# Side-chain changes in an antibody Fv modelled against a tail assembly chaperone

The starting design is an antibody Fv that lies across a mostly helical face of a tail assembly chaperone. Binding is judged throughout from computed structures, with nothing measured at the bench.

Target: MADKITPTLTLAGLNKLDGAAEATPFMFGLANKVIKFPDPLGLSPEEGEALLVDLTGGKKATEIIRRWLSAEDAEIVVKRLTLRQLVLLIKAASQHYEASLGNAGEGHASTTA

Starting Fv: VH: QVQLVQSGAEVKKPGSSVKVSCKASGGSFLFGLISWVRQAPGQGLEWMGSILPILRKVNYAQKFQGRVTITADESTSTAYMELSSLRSEDTAVYYCARRLFLSSGHWGQGTLVTVSS VL: DIQMTQSPSSVSASVGDRVTITCRASQGISYYINWYQQKPGKAPKLLIYAIDILESGVPSRFSGSGSGTDFTLTISSLQPEDFATYYCQQSENPWTFGQGTKVEIK

The predicted pose of the binder on its target:
């Protein structure tokens, strides 16, 4: 007993915290398909960080979409939308997940604009 | 709705430093980019640098590299800009602005920093 | 760094006038162009981002256009609240702003 180290946090405990903070997925309807934008914080650390950096600017909208979505879904979106529509779509998806982060950490409710 | 509230006006002597705060409320602090922009009296707008708080990733304008430090405190949803070795030319209103993707629609009220002997 | 040059430096206009402000970049820019309105003692207010996308709550009399190096902000029918200074901005890294265009009452 005295020689054992009790972890401050277990993976099971971390999964519970993660589940409580989980964002609802952003879903985009296009033709007869529903295209899911994954939660950036639900991606692997490397992919999530790269996406968040891409969203800070300097990357083309098409490059952001190809990182965020599956290759198949990205091609559908890039092929069928105008650039203006693509910019608006990325903004909407970003705002959706930004609101989820604000609620989890601040003690103030936030809403999407 | 997202609001950015900045610290109050400051009067500083040449050679000193100033640290301006920018507190975000009504939206996520971590996800959006916080940028610092200044405006000298009667002059246009000049970008100083930006931070992405969730990654603590900072970019500085080359003009200010070495004199400016931009930081974030996630626990208080507050970004900071510290400018050192102040000169009279640094007299300006300092703004923080929040950008999500391409839209920089949320600006703080501004902080006047006056540098005089 | 991309330099942004606005013209004119000022415009004297009446309520109801069509006002056009231009902004020229020193090199080609894709769609990272924003327009701001600023009144004395106030922070800049975003009007338009990505060349021609109107920020939420901005009146439809404001519009943007352009491509390459030449970009335009248009106010189709000037209102009393539109007397202000207007700035273009390229939002590629680093950010750079035009020098401003003051719209004054005639």
């Amino acid at each position: 007993m005295a020689d054992k180290i009790t972890p401050t946090l277990t993976l099971a405990g971390l999964n519970k915290l993660d589940g409580a903070a989980e964002a609802t997925p952003f879903m985009f309807g296009l033709a007869n398909k529903v295209i899911k934008f994954p939660d950036p914080l639900g991606l692997s650390p490397e992919e999530g960080e790269a996406l968040l950096v891409d969203l800070t600017g300097g990357k083309k909208a098409t490059e952001i979409i190809r990182r965020w979505l599956s290759a198949e879904d990205a091609e559908i979106v890039v092929k069928r939308l105008t650039l203006r529509q693509l910019v608006l779509l990325i903004k909407a998806a970003s705002q959706h997940y930004e609101a989820s982060l604000g609620n989890a950490g601040e003690g103030h409710a936030s809403t999407t604009a | 709705q997202v609001q950015l509230v900045q610290s109050g006006a400051e009067v500083k002597k040449p050679g000193s430093s100033v640290k301006v705060s920018c507190k975000a409320s009504g939206g996520s602090f971590l996800f959006g980019l916080i940028s610092w922009v200044r405006q000298a009296p009667g002059q246009g707008l000049e970008w100083m640098g930006s931070i992405l708080p969730i990654l603590r990733k900072v970019n500085y304008a080359q003009k200010f590299q070495g004199r400016v430090t931009i930081t974030a405190d996630e626990s208080t949803s507050t970004a900071y800009m510290e400018l050192s070795s102040l000169r009279s030319e640094d007299t300006a209103v300092y703004y923080c602005a929040r950008r999500l993707f391409l839209s920089s629609g949320h600006w703080g009220q501004g902080t006047l920093v006056t540098v005089s002997s | 760094d991309i330099q942004m040059t606005q013209s004119p430096s000022s415009v004297s206009a009446s309520v109801g006038d069509r006002v056009t402000i231009t902004c020229r970049a020193s090199q080609g820019i894709s769609y990272y162009i924003n327009w701001y309105q600023q009144k004395p003692g106030k922070a800049p207010k975003l009007l338009i981002y990505a060349i021609d996308i109107l920020e939420s709550g901005v009146p439809s009399r404001f519009s943007g256009s352009g491509s390459g190096t030449d970009f335009t902000l248009t106010i189709s029918s000037l209102q009393p609240e539109d007397f202000a200074t207007y700035y273009c901005q390229q939002s590629e890294n680093p950010w750079t702003f035009g020098q401003g265009t003051k719209v004054e009452i005639k």

Numbering runs sequentially along each chain, without an antibody scheme. At the centre, heavy-chain Phe101 in CDR-H3 sits among target Ile64, Val87, Ile90 and Lys91, while heavy-chain Arg98 pairs with target Glu98. CDR-H1 and CDR-H2 cover the surface around target Leu52. Light-chain Tyr31 and Tyr32 hydrogen-bond to the target backbone at Ala61 and Lys59, and light-chain Asp52 and Glu55 form salt bridges with target Arg84 and Lys91.

## 1. Heavy-chain Ser28 and Phe101

With aspartate in place of heavy-chain Ser28 and leucine in place of heavy-chain Phe101, predicted binding comes out weaker than for the running best, here the starting design. The complex cannot be placed reliably, so only the old contacts offer clues. Ser28 lies against target Glu98, which could repel an aspartate, and leucine may underfill the hollow occupied by Phe101.

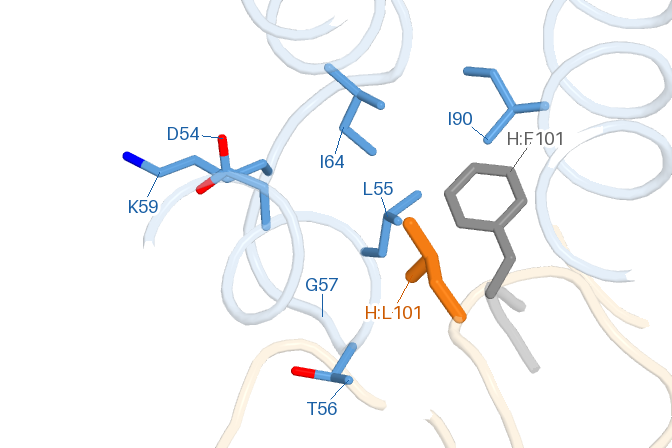
Leucine in place of heavy-chain Phe101, with target Leu55, Ile64 and Ile90; in close-ups the old side chain is gray, the new one orange and the target blue. Dashes in these pictures mark polar contacts in a single prediction; the text goes by what most predictions agree on, which may be fewer bonds.

## 2. Heavy-chain Gly26 and Phe101

The variant with alanine in place of heavy-chain Gly26 and isoleucine in place of heavy-chain Phe101 is a weaker predicted binder than the running best. Position 26 stays clear of the target. Ile101 meets target Leu55, adding a backbone hydrogen bond, and keeps Ile90 and Lys91, but misses Ile64 and Val87. Light-chain Tyr31 also loses target Val87. The shorter side chain probably cannot span the site.

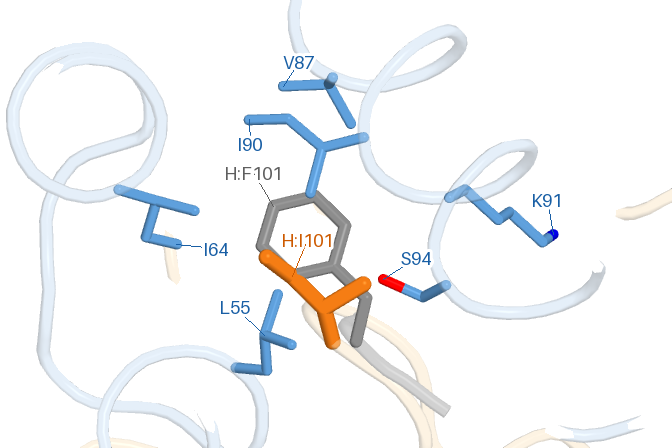
Isoleucine in place of heavy-chain Phe101, with target Leu55, Ile64, Val87, Ile90 and Lys91.

## 3. Heavy-chain Leu52 and Leu100

Set against the running best, the variant with proline in place of heavy-chain Leu52 and lysine in place of heavy-chain Leu100 is expected to bind more weakly. No dependable arrangement emerges. The original leucines cover target Leu52 and Thr56, and Ser94, Gln95 and Glu98, respectively. Proline may distort CDR-H2, or partly burying the lysine may cost more than nearby target Glu98 repays.

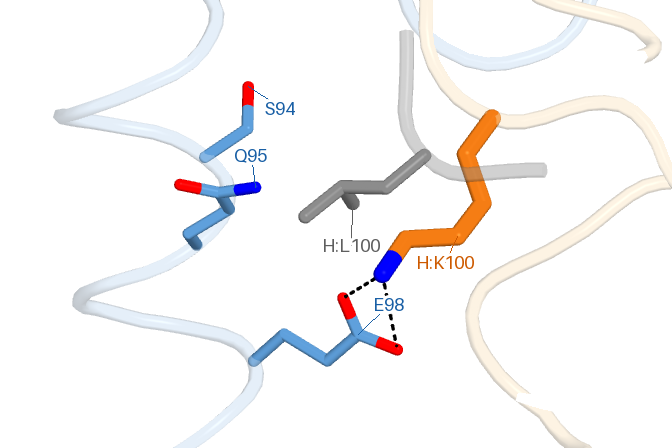
Lysine in place of heavy-chain Leu100, with target Ser94, Gln95 and Glu98.

## 4. Heavy-chain Leu55 and Phe101, light-chain Tyr31

With histidine in place of heavy-chain Leu55, leucine in place of heavy-chain Phe101 and aspartate in place of light-chain Tyr31, computed binding comes out far weaker than for the running best. The docking is uncertain, but three separate patches are at stake: Leu55 against target Glu49 and Leu52, the central ring, and Tyr31 against target Leu83 and Val87. Aspartate seems a poor match for that last, nonpolar surface.

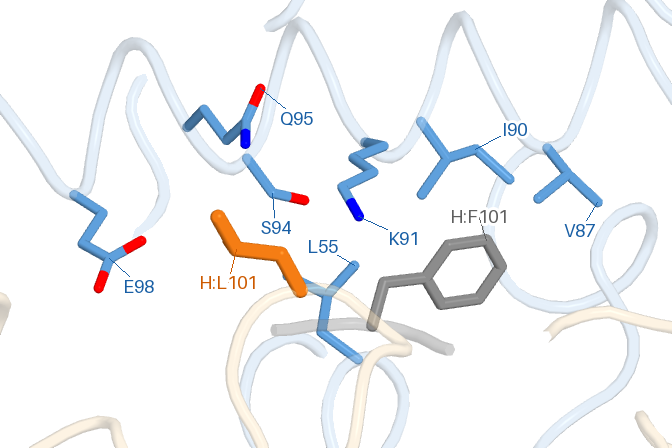
Leucine in place of heavy-chain Phe101, with target Leu55, Val87, Ile90 and Lys91.

## 5. Heavy-chain Ile54 and Lys57, light-chain Asp52

The variant with serine in place of heavy-chain Ile54, leucine in place of heavy-chain Lys57 and tyrosine in place of light-chain Asp52 is no different from the running best in predicted binding. Ser54 and Leu57 only graze target Leu52 and Val53, while Tyr52 rests against target Arg84 where the salt bridge was. Heavy-chain Phe31 gains target Tyr97. The old contacts appear dispensable, unless gains offset losses. The running best stands.

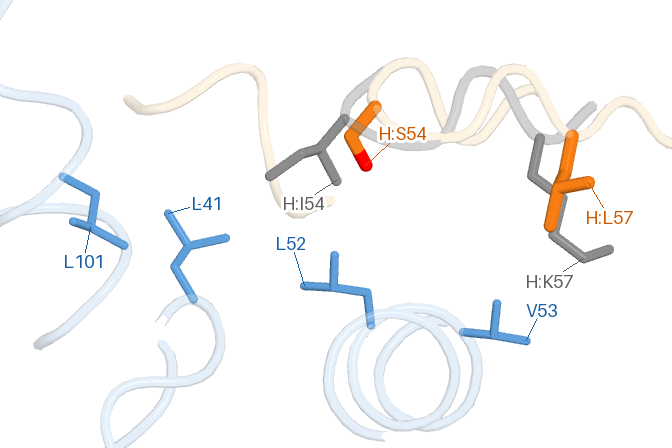
Serine in place of heavy-chain Ile54 and leucine in place of heavy-chain Lys57, with target Leu41, Leu52 and Val53.

## 6. Heavy-chain Ser28, Leu52 and Ile54

Against the running best, the variant with lysine in place of heavy-chain Ser28, proline in place of heavy-chain Leu52 and leucine in place of heavy-chain Ile54 is an equivalent binder in the model. Lys28 lies against target Glu98 without a salt bridge, and Leu54 shifts to target Glu49. Pro52 leaves the interface, but heavy-chain Pro53 takes over target Thr56. This tolerance of proline casts some suspicion on the lysine of round 3. Nothing is carried forward.

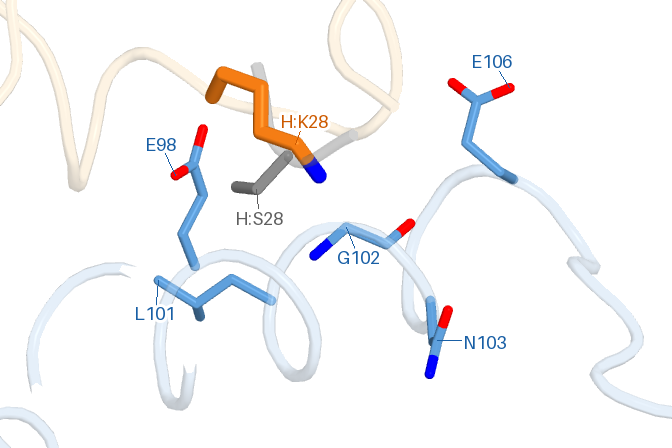
Lysine in place of heavy-chain Ser28, with target Glu98, Leu101 and Gly102.

## 7. Heavy-chain Phe101, light-chain Tyr32

With leucine in place of heavy-chain Phe101 and serine in place of light-chain Tyr32, modelled binding comes out weaker than for the running best. Leu101 settles by target Leu55 and Ser94, with a backbone hydrogen bond to the former, and abandons the ring's partners. Ser32 merely brushes target Gly58 and loses the bond to Lys59. Both replacements seem too short for their sites.

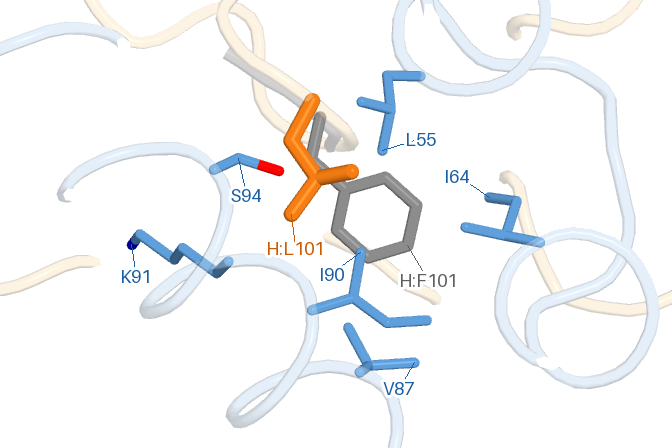
Leucine in place of heavy-chain Phe101, with target Leu55, Ile64, Val87, Ile90 and Ser94.

## 8. Heavy-chain Gly27, Ile54 and Arg98

The variant with tyrosine in place of heavy-chain Gly27, valine in place of heavy-chain Ile54 and leucine in place of heavy-chain Arg98 is predicted to be a weaker binder than the running best. Its placement is unreliable. Leucine cannot form the salt bridge with target Glu98, and tyrosine may crowd the same spot. Valine is a less likely cause, since position 54 has already tolerated serine and leucine.

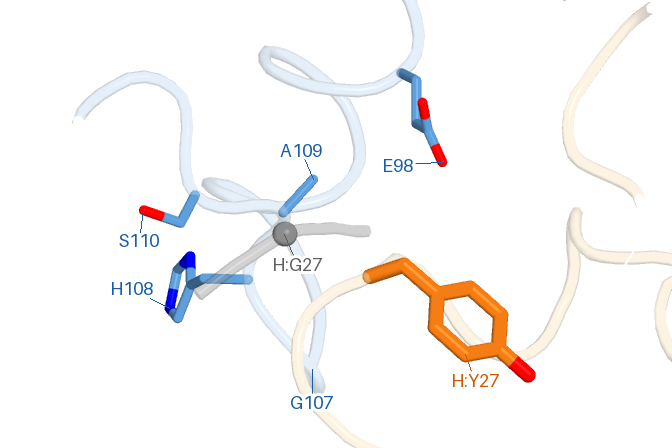
Tyrosine in place of heavy-chain Gly27, with target Glu98 and Gly107 to Ser110.

## 9. Heavy-chain Ile54, light-chain Tyr32 and Ile53

Compared with the running best, the variant with tyrosine in place of heavy-chain Ile54, threonine in place of light-chain Tyr32 and tyrosine in place of light-chain Ile53 is a weaker computed binder. The model settles on no trustworthy complex. Threonine probably cannot reach the backbone of target Lys59, and a ring may fit badly where Ile53 nestles against target Arg84, Val87 and Leu88.

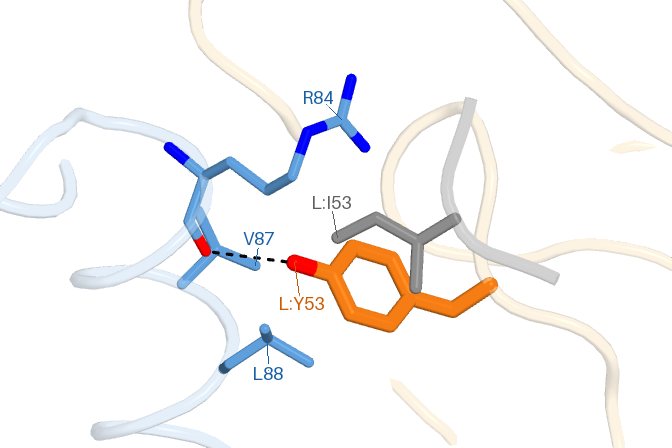
Tyrosine in place of light-chain Ile53, with target Arg84, Val87 and Leu88.

## 10. Heavy-chain Gly27 and Leu102

With asparagine in place of heavy-chain Gly27 and alanine in place of heavy-chain Leu102, predicted binding comes out stronger than for the running best. Asn27 only skims target Glu98, Ala99 and Gly102, Ala102 gives up target Val87, and heavy-chain Phe31 gains target Tyr97. These contacts hardly explain the gain, though a smaller residue might let CDR-H3 settle more easily. Both mutations are carried forward.

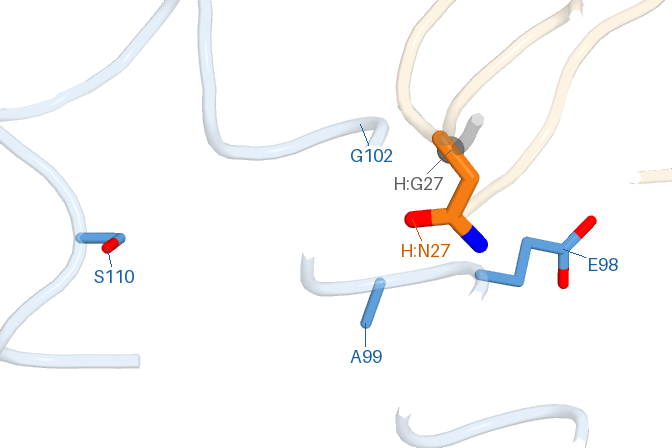
Asparagine in place of heavy-chain Gly27, with target Glu98, Ala99 and Gly102.

## 11. Heavy-chain Phe101

The variant with tyrosine in place of heavy-chain Phe101 is a stronger predicted binder than the running best. Tyrosine keeps target Ile64, Val87, Ile90 and Lys91 and now presses against Leu55, although a backbone hydrogen bond to that residue lapses. Light-chain Tyr32 also loosens its hold on target Gly58 and Lys59. The hydroxyl shows no hydrogen bond, so fuller occupation of the hollow is the likelier explanation, consistent with the poorer leucine and isoleucine variants. Tyr101 is retained.

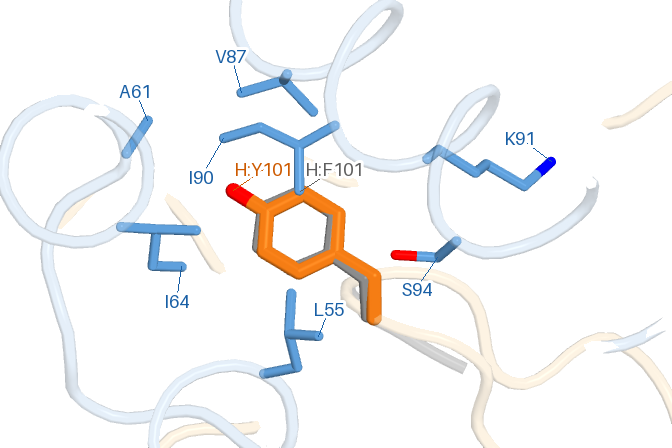
Tyrosine in place of heavy-chain Phe101, with target Leu55, Ile64, Val87, Ile90 and Lys91.

## 12. Light-chain Tyr32

Set against the running best, the variant with phenylalanine in place of light-chain Tyr32 is a weaker binder in the model. The ring lies along target Gly58 and Lys59, but the hydrogen bond to the Lys59 backbone disappears, and heavy-chain Tyr101 loses target Lys91. Only a hydroxyl has been removed. Together with the serine and threonine variants, this suggests that the site needs a hydroxyl held at a tyrosine's reach.

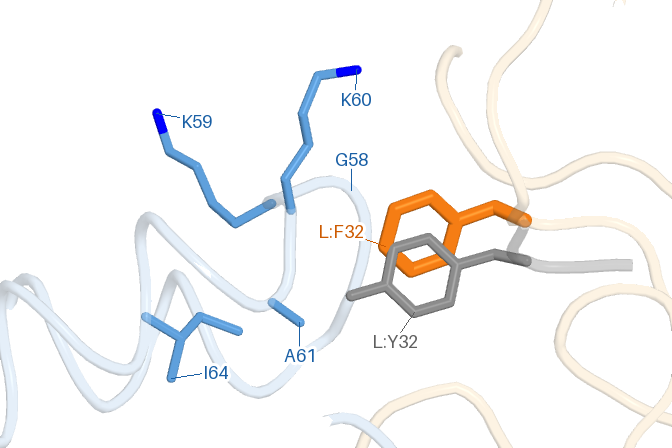
Phenylalanine in place of light-chain Tyr32, with target Gly58, Lys59 and Ala61.

## 13. Heavy-chain Phe31 and Arg99, light-chain Ser91

With isoleucine in place of heavy-chain Phe31, tyrosine in place of heavy-chain Arg99 and isoleucine in place of light-chain Ser91, computed binding comes out stronger than for the running best. Ile31 keeps target Leu52, Glu98 and Leu101 while releasing Pro40 and Ser94. Tyr99 leans on target Thr56 instead of bonding to its backbone, and Ile91 just reaches target Gly58. Heavy-chain Tyr101 now makes the backbone bond with target Leu55, and heavy-chain Ala102 meets target Lys91. CDR-H3 may be better seated, though no single mutation can be credited. All three are kept.

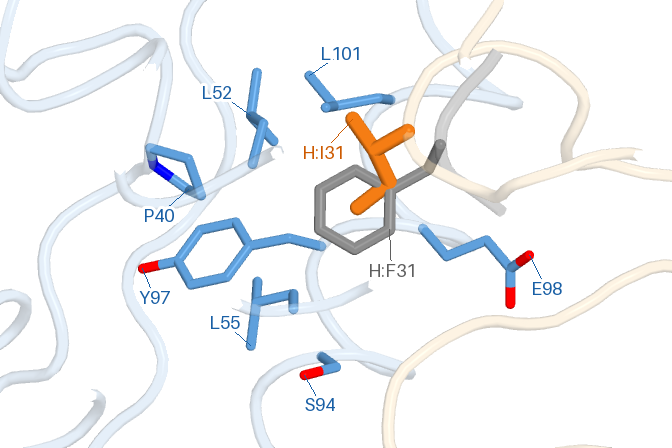
Isoleucine in place of heavy-chain Phe31, with target Pro40, Leu52, Ser94, Glu98 and Leu101.

## 14. Heavy-chain Leu55 and Arg98

The variant with lysine in place of heavy-chain Leu55 and aspartate in place of heavy-chain Arg98 is predicted to be a far weaker binder than the running best. Lys55 touches target Glu49 and Val53 without forming a salt bridge. Asp98 puts a negative charge beside target Glu98, which heavy-chain Leu100 also ceases to cover. Turning attraction into repulsion is the probable cause, and new CDR-H3 hydrogen bonds to target Lys91 do not compensate.

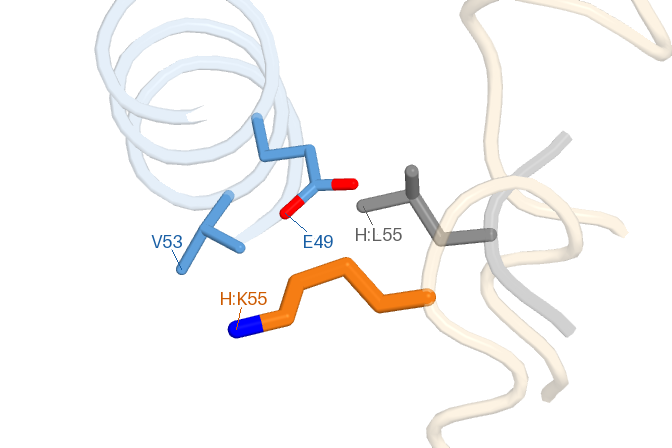
Lysine in place of heavy-chain Leu55, with target Glu49 and Val53.

## 15. Heavy-chain Ile31, light-chain Ala50 and Ile91

Against the running best, the variant with aspartate in place of heavy-chain Ile31, valine in place of light-chain Ala50 and serine in place of light-chain Ile91 is expected to bind more weakly. Asp31 keeps only glancing contacts, plausibly because a carboxylate suits neither target Leu52 nor Glu98. Val50 gains target Val87, but light-chain Tyr31 loses it. Ser91 grazes target Gly58 much as isoleucine does.

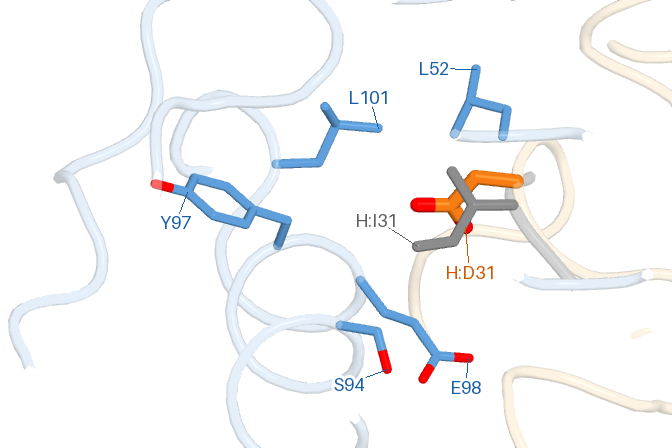
Aspartate in place of heavy-chain Ile31, with target Leu52, Tyr97, Glu98 and Leu101.

## 16. Heavy-chain Leu30 and Leu52

With arginine in place of heavy-chain Leu30 and isoleucine in place of heavy-chain Leu52, predicted binding comes out about equal to the running best. Arg30 hydrogen-bonds to the backbone of target Leu101, and Ile52 adds target Thr56 to Val53, while light-chain Tyr32 loses a bond to target Ala61. The gains may be cancelled by that loss or too exposed to matter. Neither mutation is kept.

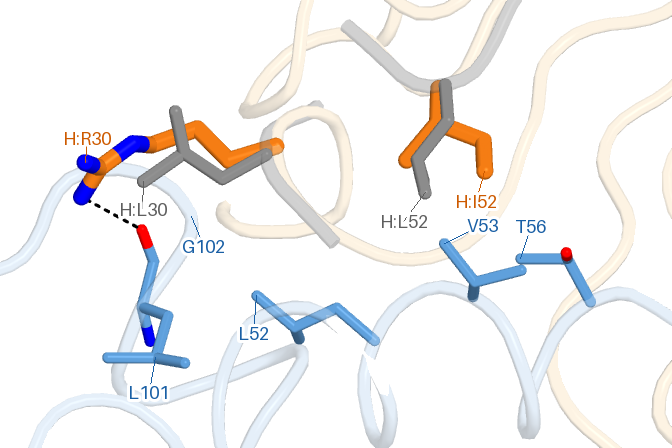
Isoleucine in place of heavy-chain Leu52 and arginine in place of heavy-chain Leu30, with target Val53, Thr56 and Leu101.

## 17. Heavy-chain Tyr99, light-chain Tyr32 and Glu92

The variant with arginine in place of heavy-chain Tyr99, phenylalanine in place of light-chain Tyr32 and lysine in place of light-chain Glu92 is a far weaker predicted binder than the running best. Arg99 recovers its bond to the backbone of target Thr56, but Phe32 forfeits those to target Lys59 and Ala61. Round 12 implicates the missing hydroxyl. Lys92 scarcely meets target Gly58, though its charge near target Lys59 and Lys60 may add to the loss.

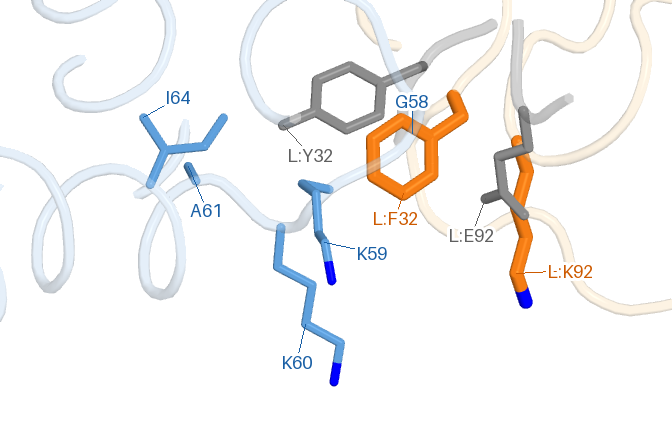
Phenylalanine in place of light-chain Tyr32 and lysine in place of light-chain Glu92, with target Gly58, Lys59, Lys60 and Ala61.

## The resulting design

The best design overall comes from round 13, carrying heavy-chain Asn27, Ile31, Tyr99, Tyr101 and Ala102 with light-chain Ile91. It is predicted to bind far more strongly than the start, through a confidently modelled interface.

Final Fv: VH: QVQLVQSGAEVKKPGSSVKVSCKASGNSFLIGLISWVRQAPGQGLEWMGSILPILRKVNYAQKFQGRVTITADESTSTAYMELSSLRSEDTAVYYCARYLYASSGHWGQGTLVTVSS VL: DIQMTQSPSSVSASVGDRVTITCRASQGISYYINWYQQKPGKAPKLLIYAIDILESGVPSRFSGSGSGTDFTLTISSLQPEDFATYYCQQIENPWTFGQGTKVEIK

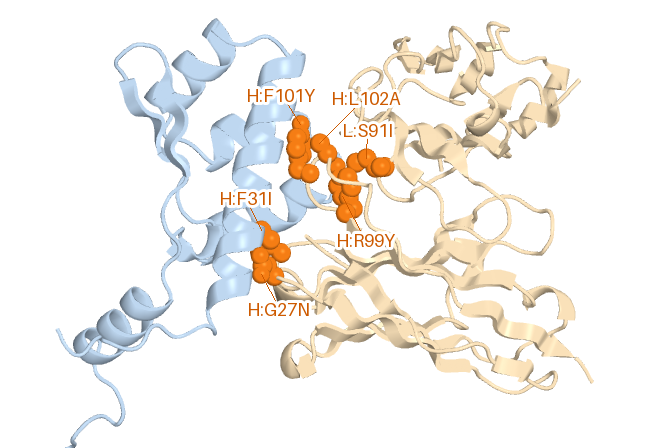
The whole final complex, with the target pale blue, the binder pale orange and side chains that differ from the start as orange spheres.

## What the target wants

The predictions most clearly favor two tyrosines, each tested alone. Heavy-chain Tyr101 fills the hollow lined by target Leu55, Ile64, Val87, Ile90 and Lys91, and light-chain Tyr32 hydrogen-bonds to the target backbone at Lys59 and Ala61.

Combined mutations point, less firmly, to heavy-chain Arg98 opposite target Glu98, nonpolar residues at heavy-chain 31 and 100, and light-chain Tyr31 over target Leu83 and Val87. Tyrosine at heavy-chain 99 and alanine at 102 accompany predicted gains. Heavy-chain 52, 54 and 57 appear more permissive, whereas both variants replacing heavy-chain Leu55 fare much worse, although each carries other suspect mutations.

The predictions argue against aliphatic residues at heavy-chain 101, anything tried other than tyrosine at light-chain 32, and acidic side chains near target Glu98.